# Substitutions in a minibinder against a Caerostris darwini DUF4430 protein

The target was the DUF4430 domain-containing protein from Caerostris darwini.

Target sequence: MQLLKHLTFCAADETLAVLLKGDDFKVPVQLSVYVKQEIVLDRNWRLKMPANSSFYDAIETVKSLDTNLGVVYSVFEGKPYISSLSGLQDDLETGMYWFTYVRKQESQEVPTLIEQSPVDFMVQPNQELILWYRAAQWSDE

Starting binder sequence: SAEEFKKQVKPAIIHLYVFAIMKRSYTKKEEEELRKRFIEFYKEIEKLLDKYIELKAKGEDASKVWEEIEKIFDEAEEVVNQ

Modelled complex:
Amino acid sequence: MQLLKHLTFCAADETLAVLLKGDDFKVPVQLSVYVKQEIVLDRNWRLKMPANSSFYDAIETVKSLDTNLGVVYSVFEGKPYISSLSGLQDDLETGMYWFTYVRKQESQEVPTLIEQSPVDFMVQPNQELILWYRAAQWSDE
Amino acid sequence: SAEEFKKQVKPAIIHLYVFAIMKRSYTKKEEEELRKRFIEFYKEIEKLLDKYIELKAKGEDASKVWEEIEKIFDEAEEVVNQ
Repeated sequence: MQLLKHLTFCAADETLAVLLKGDDFKVPVQLSVYVKQEIVLDRNWRLKMPANSSFYDAIETVKSLDTNLGVVYSVFEGKPYISSLSGLQDDLETGMYWFTYVRKQESQEVPTLIEQSPVDFMVQPNQELILWYRAAQWSDE
Repeated sequence: SAEEFKKQVKPAIIHLYVFAIMKRSYTKKEEEELRKRFIEFYKEIEKLLDKYIELKAKGEDASKVWEEIEKIFDEAEEVVNQ
């Protein structure tokens, strides 16, 4: 019974995905920027992204919407990573860096760290994509 | 060009370090010690790059300075891959 229910669910999902192709089908995501000092939401954007968009594509969309945002990438192993945003730079002197995370939109869950480049992370509906300027998390704190 | 490369050294060294702290758990003391080593790595590379640019502008052989720069990048990579 559980296997049959699972197969039926999968078939319905595939059919729905095929039927929803077109210009009106967009992936709703939120892009948020947090600054460590108070864990304060600094900015967010609610976006409808094309199918097969990456986290990088979401950043570039926001960059085009706010030309003064000051997004700077560094390239590491041929792929872009955020190194500066809004005048806040990755900085060994202060020990403050940009990290990327994801969680369900409108959720209070602990966000999941994304270790890969934003170009390799494909967005899913109703995600909160997070850029967070913060210090490292230490194992003894 | 060497001038363009110079602008990328500090971000590259910093991002190599950021990868390390994303993948491993460090105590505060360990992270502070590693961070200080990485500050010395990029400062030394910047100093050597200034020397490299100066030698190239004079038409002098800068290959040994470049070899020193490469060794420091290799050392930084070894530190984070341990």

All structures and outcomes were computed predictions, and nothing was measured in a laboratory.

## Binder helix 1 and the turn into helix 2

In round 1, Lys28 to His left the binder's predicted hold on the target about as it was. Both residues, at the start of helix 2, lay against target Trp138 and hydrogen-bonded through the backbone to target Asp140, which probably explained the tolerance. The starting design remained the template, the best design so far and the basis for the next substitution.

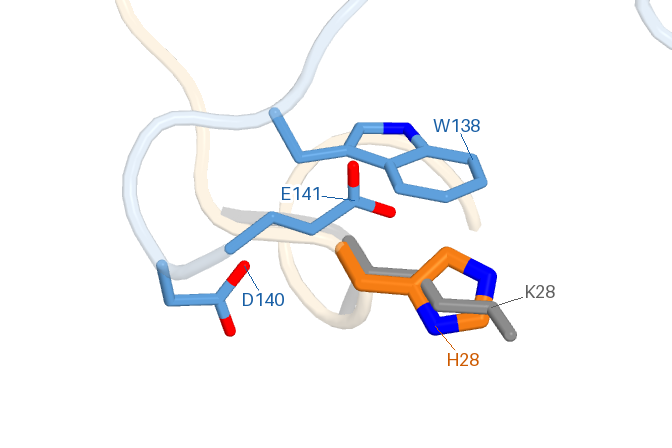
Lys28 to His, with the old side chain in gray, the new one in orange, and target Trp138, Asp140 and Glu141 in blue. Throughout, dashed lines are the polar contacts of just the one model drawn; some don't hold up in repeat predictions, and the text doesn't count them.

Round 2 tested Ile14 to Glu, and the computed verdict was strongly detrimental. The isoleucine, in helix 1, had rested against target Asp90, Leu92 and Tyr97. Glutamate kept only Leu92 of these and brought a negative charge near target Asp91, suggesting repulsion as well as poorer packing.

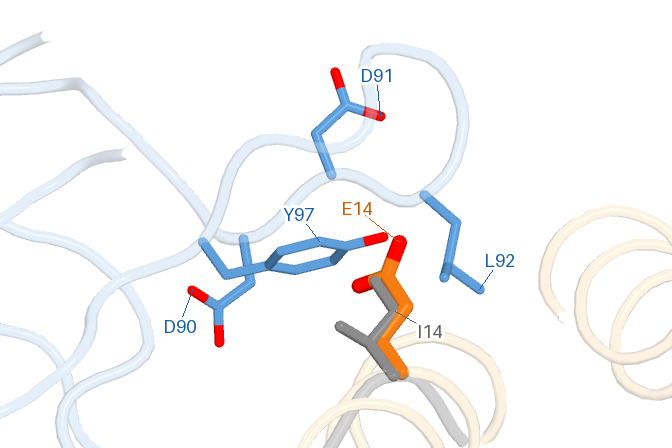
Ile14 to Glu, with target Asp90, Asp91, Leu92 and Tyr97.

The Met22 to Leu substitution in round 3 appeared to hurt predicted binding. From late in helix 1, methionine reached target Phe99, Leu113 and Glu115, whereas leucine met only the first two. The shorter, branched side chain may have fitted this patch less well despite being hydrophobic.

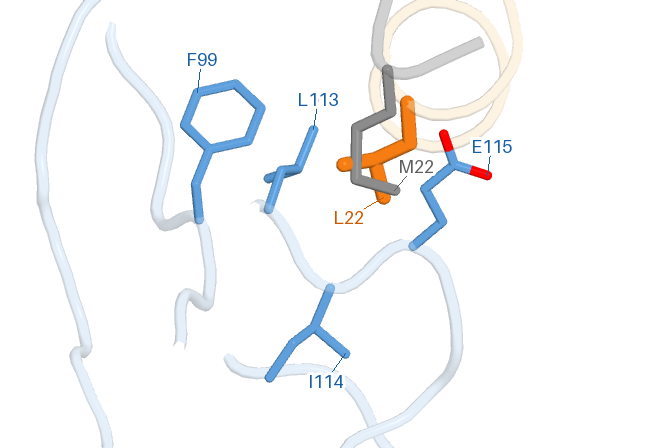
Met22 to Leu, with target Phe99, Leu113 and Glu115.

Upon substitution of Thr27 to Met in round 4, the complex was predicted to form much less readily. This residue, in the loop between the helices, had touched target Asp140 and made a backbone hydrogen bond to target Ser139, but methionine only grazed them. Threonine often caps the start of a helix, so it may have held the loop in position.

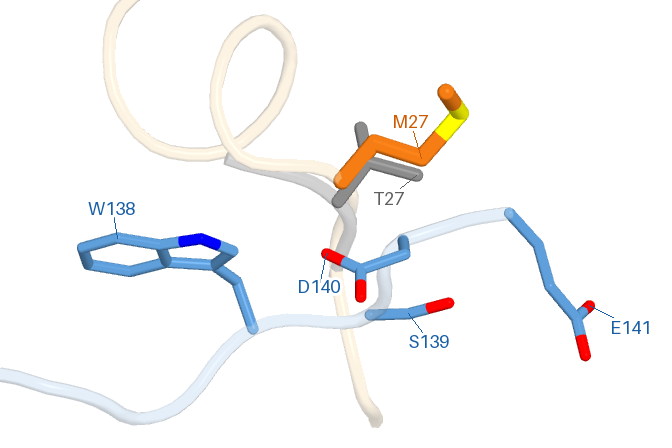
Thr27 to Met, with target Trp138, Ser139, Asp140 and Glu141.

## Binder helix 2 and target Leu92 and Glu93

In round 5, the outcome of Arg35 to Glu for predicted engagement of the target was a large loss. The arginine had hydrogen-bonded to the backbone of target Leu92 and lain against that residue and target Gly95. The variant could not be placed reliably, plausibly because a hydrogen-bond donor had given way to a negative charge beside an acidic loop.

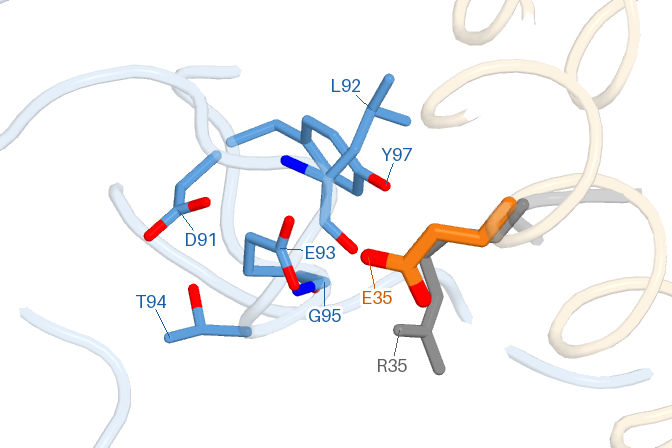
Arg35 to Glu, overlaid on the template's pose, with target Asp91, Leu92, Glu93 and Gly95.

In round 6, Ile39 to Lys loosened the modelled hold relative to the template. Lysine preserved the packing against target Leu92 and Glu93 and added a salt bridge to the latter. However, binder Met22 and Lys23 lost target Glu115, and binder Ile14 lost target Tyr97, so losses along helix 1 may have outweighed the new charge pair.

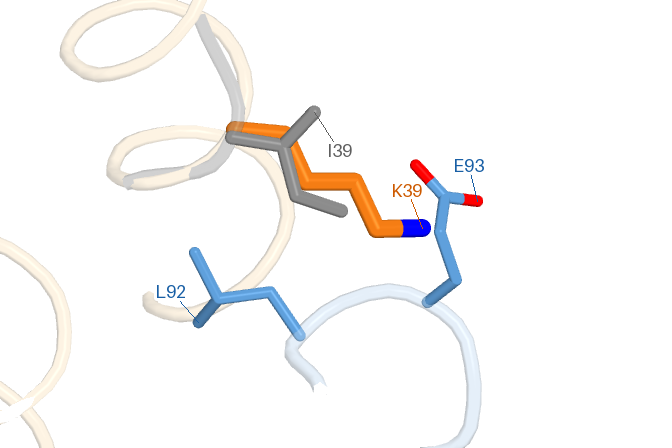
Ile39 to Lys, with target Leu92 and Glu93.

## Binder helix 1 and the target's aromatic residues

Round 7 tested Val18 to Glu, which was predicted to be highly detrimental. Like valine, glutamate lay against target Tyr97, but its carboxylate came close to target Asp90. As at binder position 14, repulsion from the acidic loop was a likely cause.

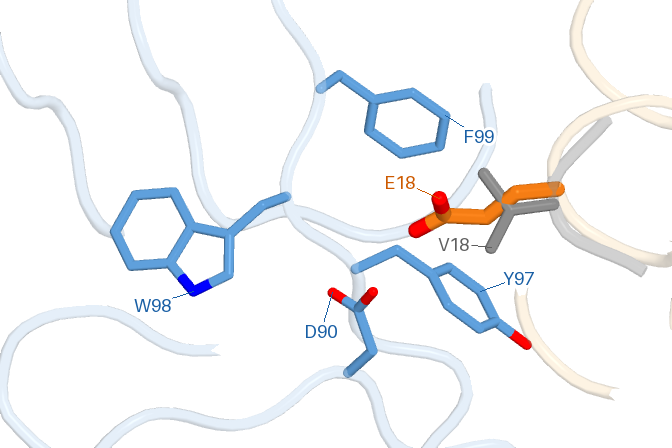
Val18 to Glu, with target Asp90, Tyr97 and Phe99.

Changing Met22 to Lys in round 8 seemed to hurt predicted binding badly. Lysine retained target Phe99 and hydrogen-bonded to the backbone of target Trp98, but gave up target Leu113 and Glu115. The new bond apparently did not repay the lost packing or the cost of placing a charge on a largely nonpolar patch.

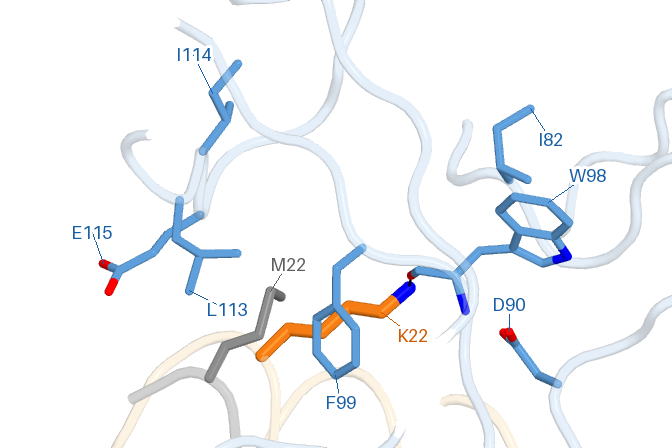
Met22 to Lys, with target Trp98, Phe99, Leu113 and Glu115.

With Ala12 to Leu in round 9, the complex was expected to form more readily. Alanine had made no consistent contact, whereas leucine reached target Phe76, a strand residue already met by binder His15, Leu16 and Phe19. Fuller coverage of this ring probably supplied the gain, even though some contacts elsewhere lapsed, including the salt bridge from binder Lys23 to target Glu115. This variant became the template.

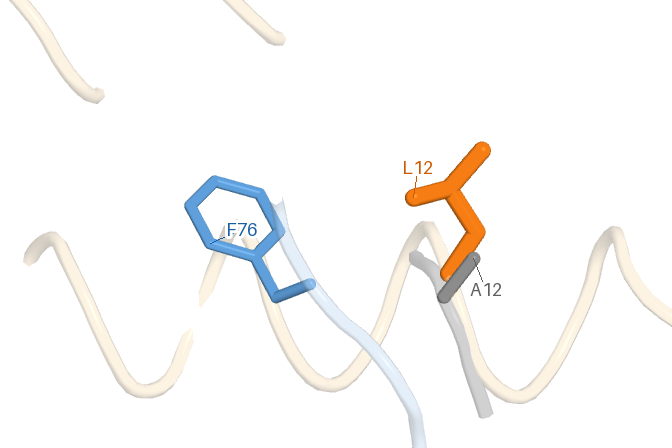
Ala12 to Leu, with target Phe76.

In round 10, the result of Ile14 to Val was a loss in computed engagement. In this template isoleucine touched only target Leu92, while valine touched target Asp90 as well. Elsewhere, binder Tyr42 gained a hydrogen bond to target Glu93 and binder Met22 lost target Leu113. These mixed changes did not clearly explain the decline.

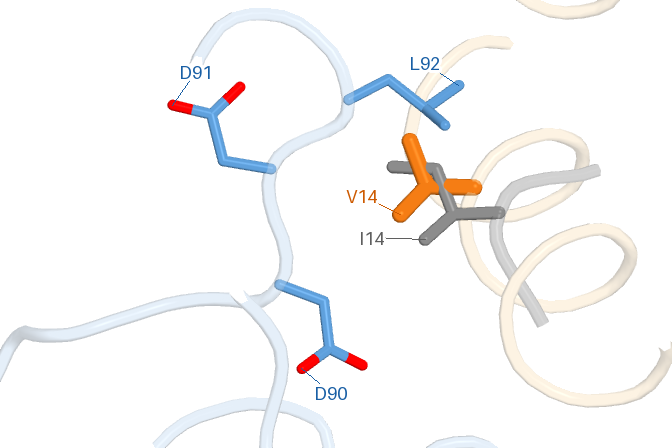
Ile14 to Val, with target Asp90, Asp91 and Leu92.

## Around target Leu92 and Trp138

In round 11, Tyr17 to Phe together with Arg35 to Leu left the predicted hold far looser. Binder Tyr17 had rested on target Leu92 and Tyr97, and binder Arg35 in this template hydrogen-bonded to the backbones of target Leu92 and Glu93. No dependable arrangement emerged for the variant. Leucine's inability to make those bonds was a plausible cause, although the two substitutions were not separated.

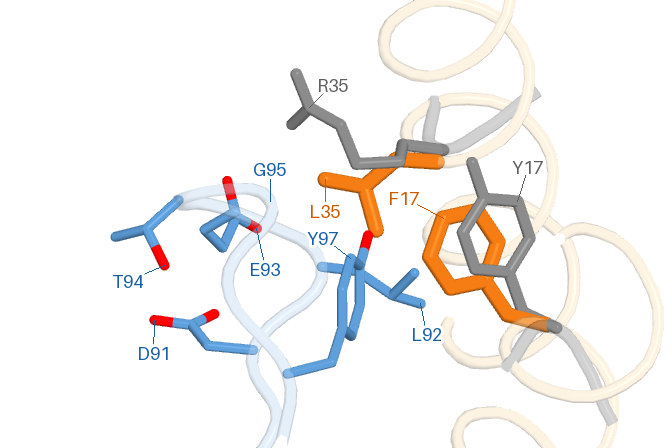
Tyr17 to Phe and Arg35 to Leu, overlaid on the template's pose, with target Leu92, Glu93 and Tyr97.

Round 12 assessed Tyr17 to Leu, and the computed effect was inconsequential. Leucine only brushed target Leu92 and Tyr97, while nearby binder Ile14 regained contact with the latter. An aromatic ring at this helix 1 position therefore seemed dispensable. The template kept its tyrosine.

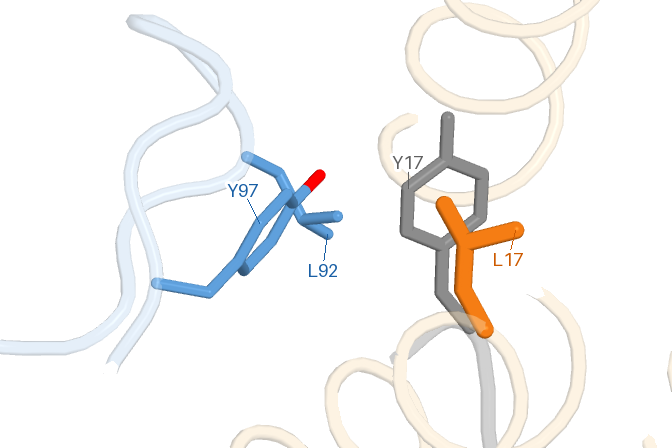
Tyr17 to Leu, with target Leu92 and Tyr97.

The Lys28 to Pro substitution in round 13 appeared to do considerable harm to modelled binding. Proline still lay against target Trp138, but the backbone hydrogen bond to target Asp140 disappeared, as did the bond from binder Glu31 to target Trp138. Proline lacks an amide hydrogen and restricts the chain, so the contrast with the tolerated histidine pointed to the backbone as the important feature.

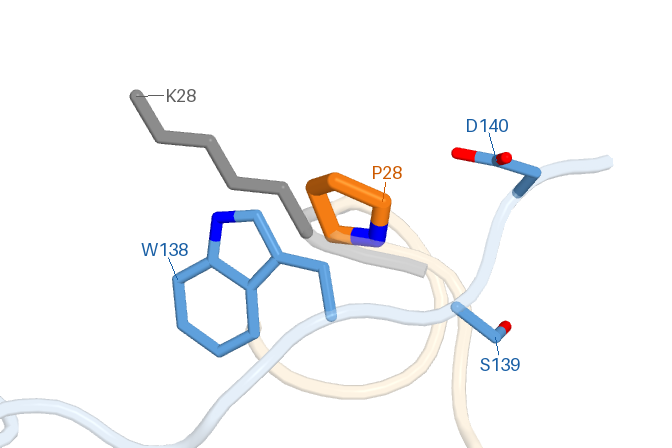
Lys28 to Pro, with target Trp138, Ser139 and Asp140.

After Arg35 to Ala in round 14, the complex was predicted to form far less readily, and its geometry was uncertain. Alanine could not supply arginine's hydrogen bonds to the backbones of target Leu92 and Glu93. Because it introduced no negative charge, the result suggested that losing arginine was damaging in itself.

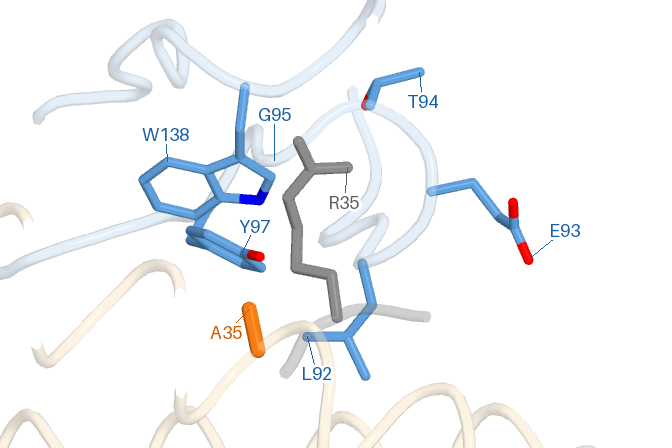
Arg35 to Ala, with target Leu92, Glu93, Gly95 and Trp138.

In round 15, the outcome of Phe19 to Tyr with Arg35 to His was a large loss of predicted engagement. Binder Phe19 had contacted target Phe76, but the variant's placement was too uncertain to assign new contacts. Histidine was probably too short to replace arginine at the target backbone, in keeping with the other variants at position 35. The effect of the tyrosine alone remained unknown.

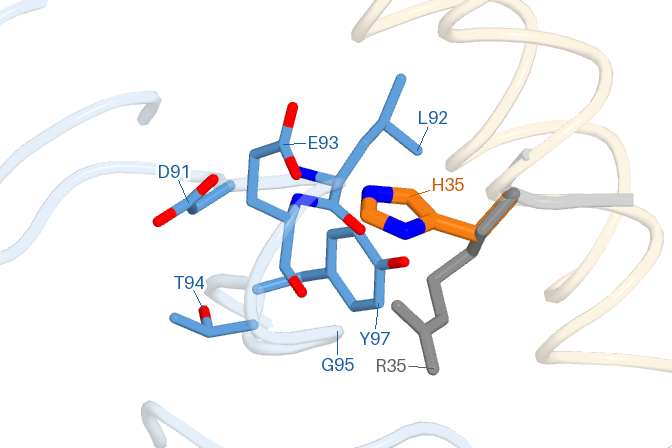
Arg35 to His, overlaid on the template's pose, with target Leu92, Glu93 and Gly95.

## The binder helices along the target's strands and loops

In round 16, Pro11 to Asn tightened the predicted hold. Proline had no stable partner, whereas asparagine lay against target Ser74. The contacts that had lapsed in round 9 also returned: binder Ile14, Lys23 and Phe38 again met target Tyr97, Glu115 and Leu92, respectively. Besides adding a contact, removing proline may have let helix 1 sit more regularly. The substitution joined Leu12 in the template.

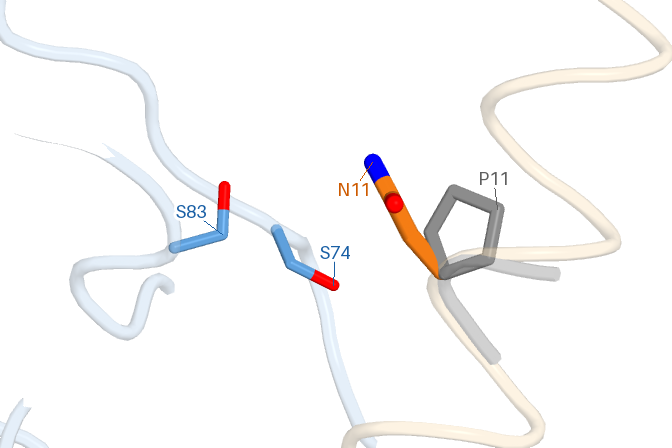
Pro11 to Asn, with target Ser74 and Ser83.

Round 17 combined Val18 to Ile with Glu31 to Gly, and the computed verdict was beneficial. Isoleucine kept target Tyr97 and extended to target Asp90 without bringing a charge. Glycine, in helix 2, gave up glutamate's packing against target Ala136 and Trp138 and its hydrogen bond to the latter.

Binder Ile21 and Tyr26 now met target Trp138, with Ile21 leaving target Tyr97, Phe99 and Ala136. The gain could have come from fuller packing at position 18, from rearrangement around the tryptophan, or from both. The pair was carried into the template.

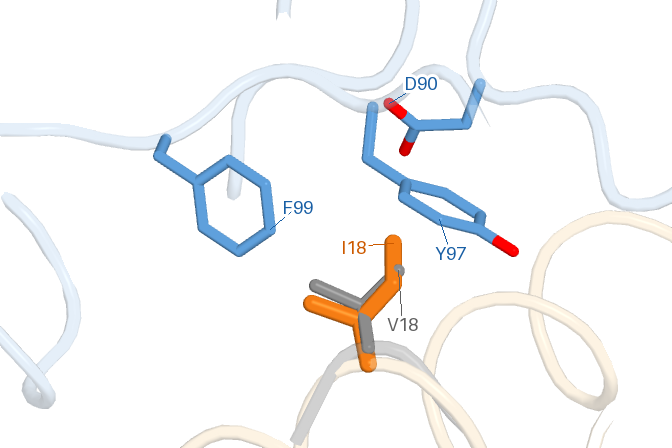
Val18 to Ile, with target Asp90, Tyr97 and Phe99.

In round 18, Met22 to Tyr with Tyr42 to Lys seemed to hurt predicted binding. The new tyrosine still reached target Phe99, Leu113 and Glu115, and the lysine in helix 2 still touched target Leu92. The unchanged contacts offered no explanation, and neither substitution could be singled out.

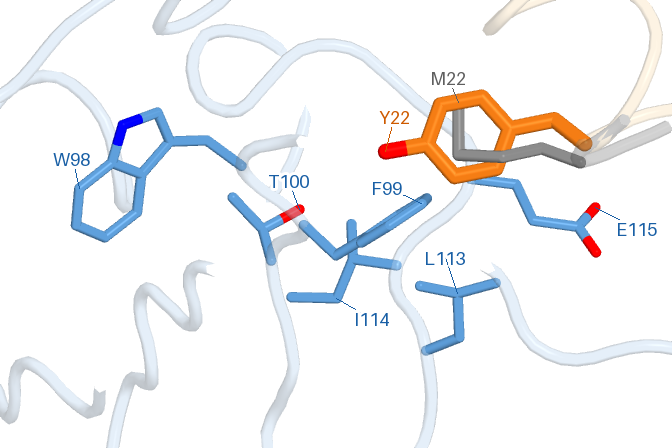
Met22 to Tyr, with target Phe99, Leu113 and Glu115.

Upon substitution of Ile14 to Val in round 19, the complex was predicted to form about as readily as with the template. Valine kept target Leu92 and exchanged target Tyr97 for Asp90. The same substitution had been unfavorable in round 10, so its effect apparently depended on the surrounding sequence. Isoleucine was retained.

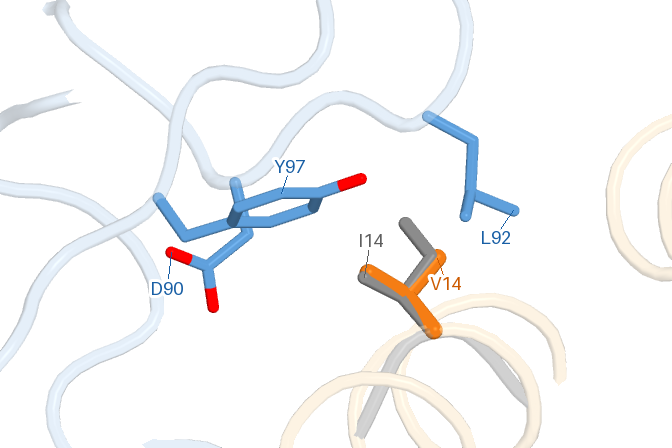
Ile14 to Val, with target Asp90, Leu92 and Tyr97.

## The interface as a whole

The best design was the template from round 17, carrying Pro11 to Asn, Ala12 to Leu, Val18 to Ile and Glu31 to Gly. It was predicted to engage the target far better than the starting design, and its interface was modelled with confidence.

Final binder sequence: SAEEFKKQVKNLIIHLYIFAIMKRSYTKKEGEELRKRFIEFYKEIEKLLDKYIELKAKGEDASKVWEEIEKIFDEAEEVVNQ

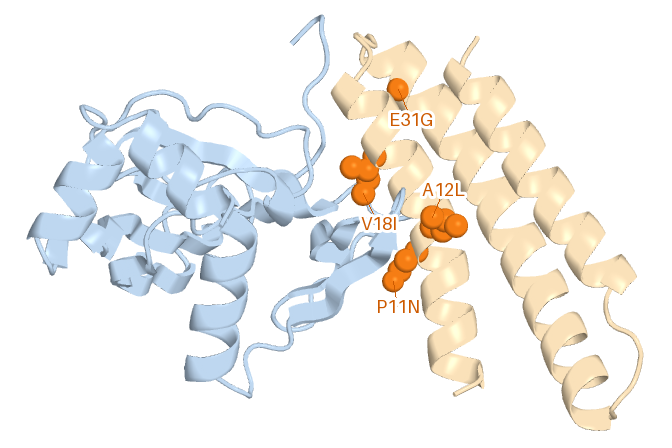
The final complex, with the target in pale blue, the binder in pale orange and the side chains that differ from the start as orange spheres.

The predictions favored a largely hydrophobic face on binder helix 1. Leu12, His15, Leu16 and Phe19 covered target Phe76, and asparagine was preferred to proline at position 11. Uncharged, branched side chains suited positions 14 and 18 beside target Tyr97, and flexible methionine suited position 22 over target Phe99 and Leu113. Position 17 accepted leucine as well as tyrosine.

On helix 2, the predictions favored Arg35 bonded to the target backbone, with binder Phe38, Ile39 and Tyr42 around target Leu92. Every variant lacking that arginine fared far worse. Between the helices, they favored threonine at position 27 and intact backbone hydrogen bonds from binder positions 26 to 28 to target Ser139 and Asp140. Glycine at position 31 was supported only in combination with Ile18.

The predictions disfavored glutamate at binder positions 14, 18 and 35 near the target's acidic loop, and proline at position 28. They also disfavored lysine at positions 22 and 39, even though each made a new polar contact.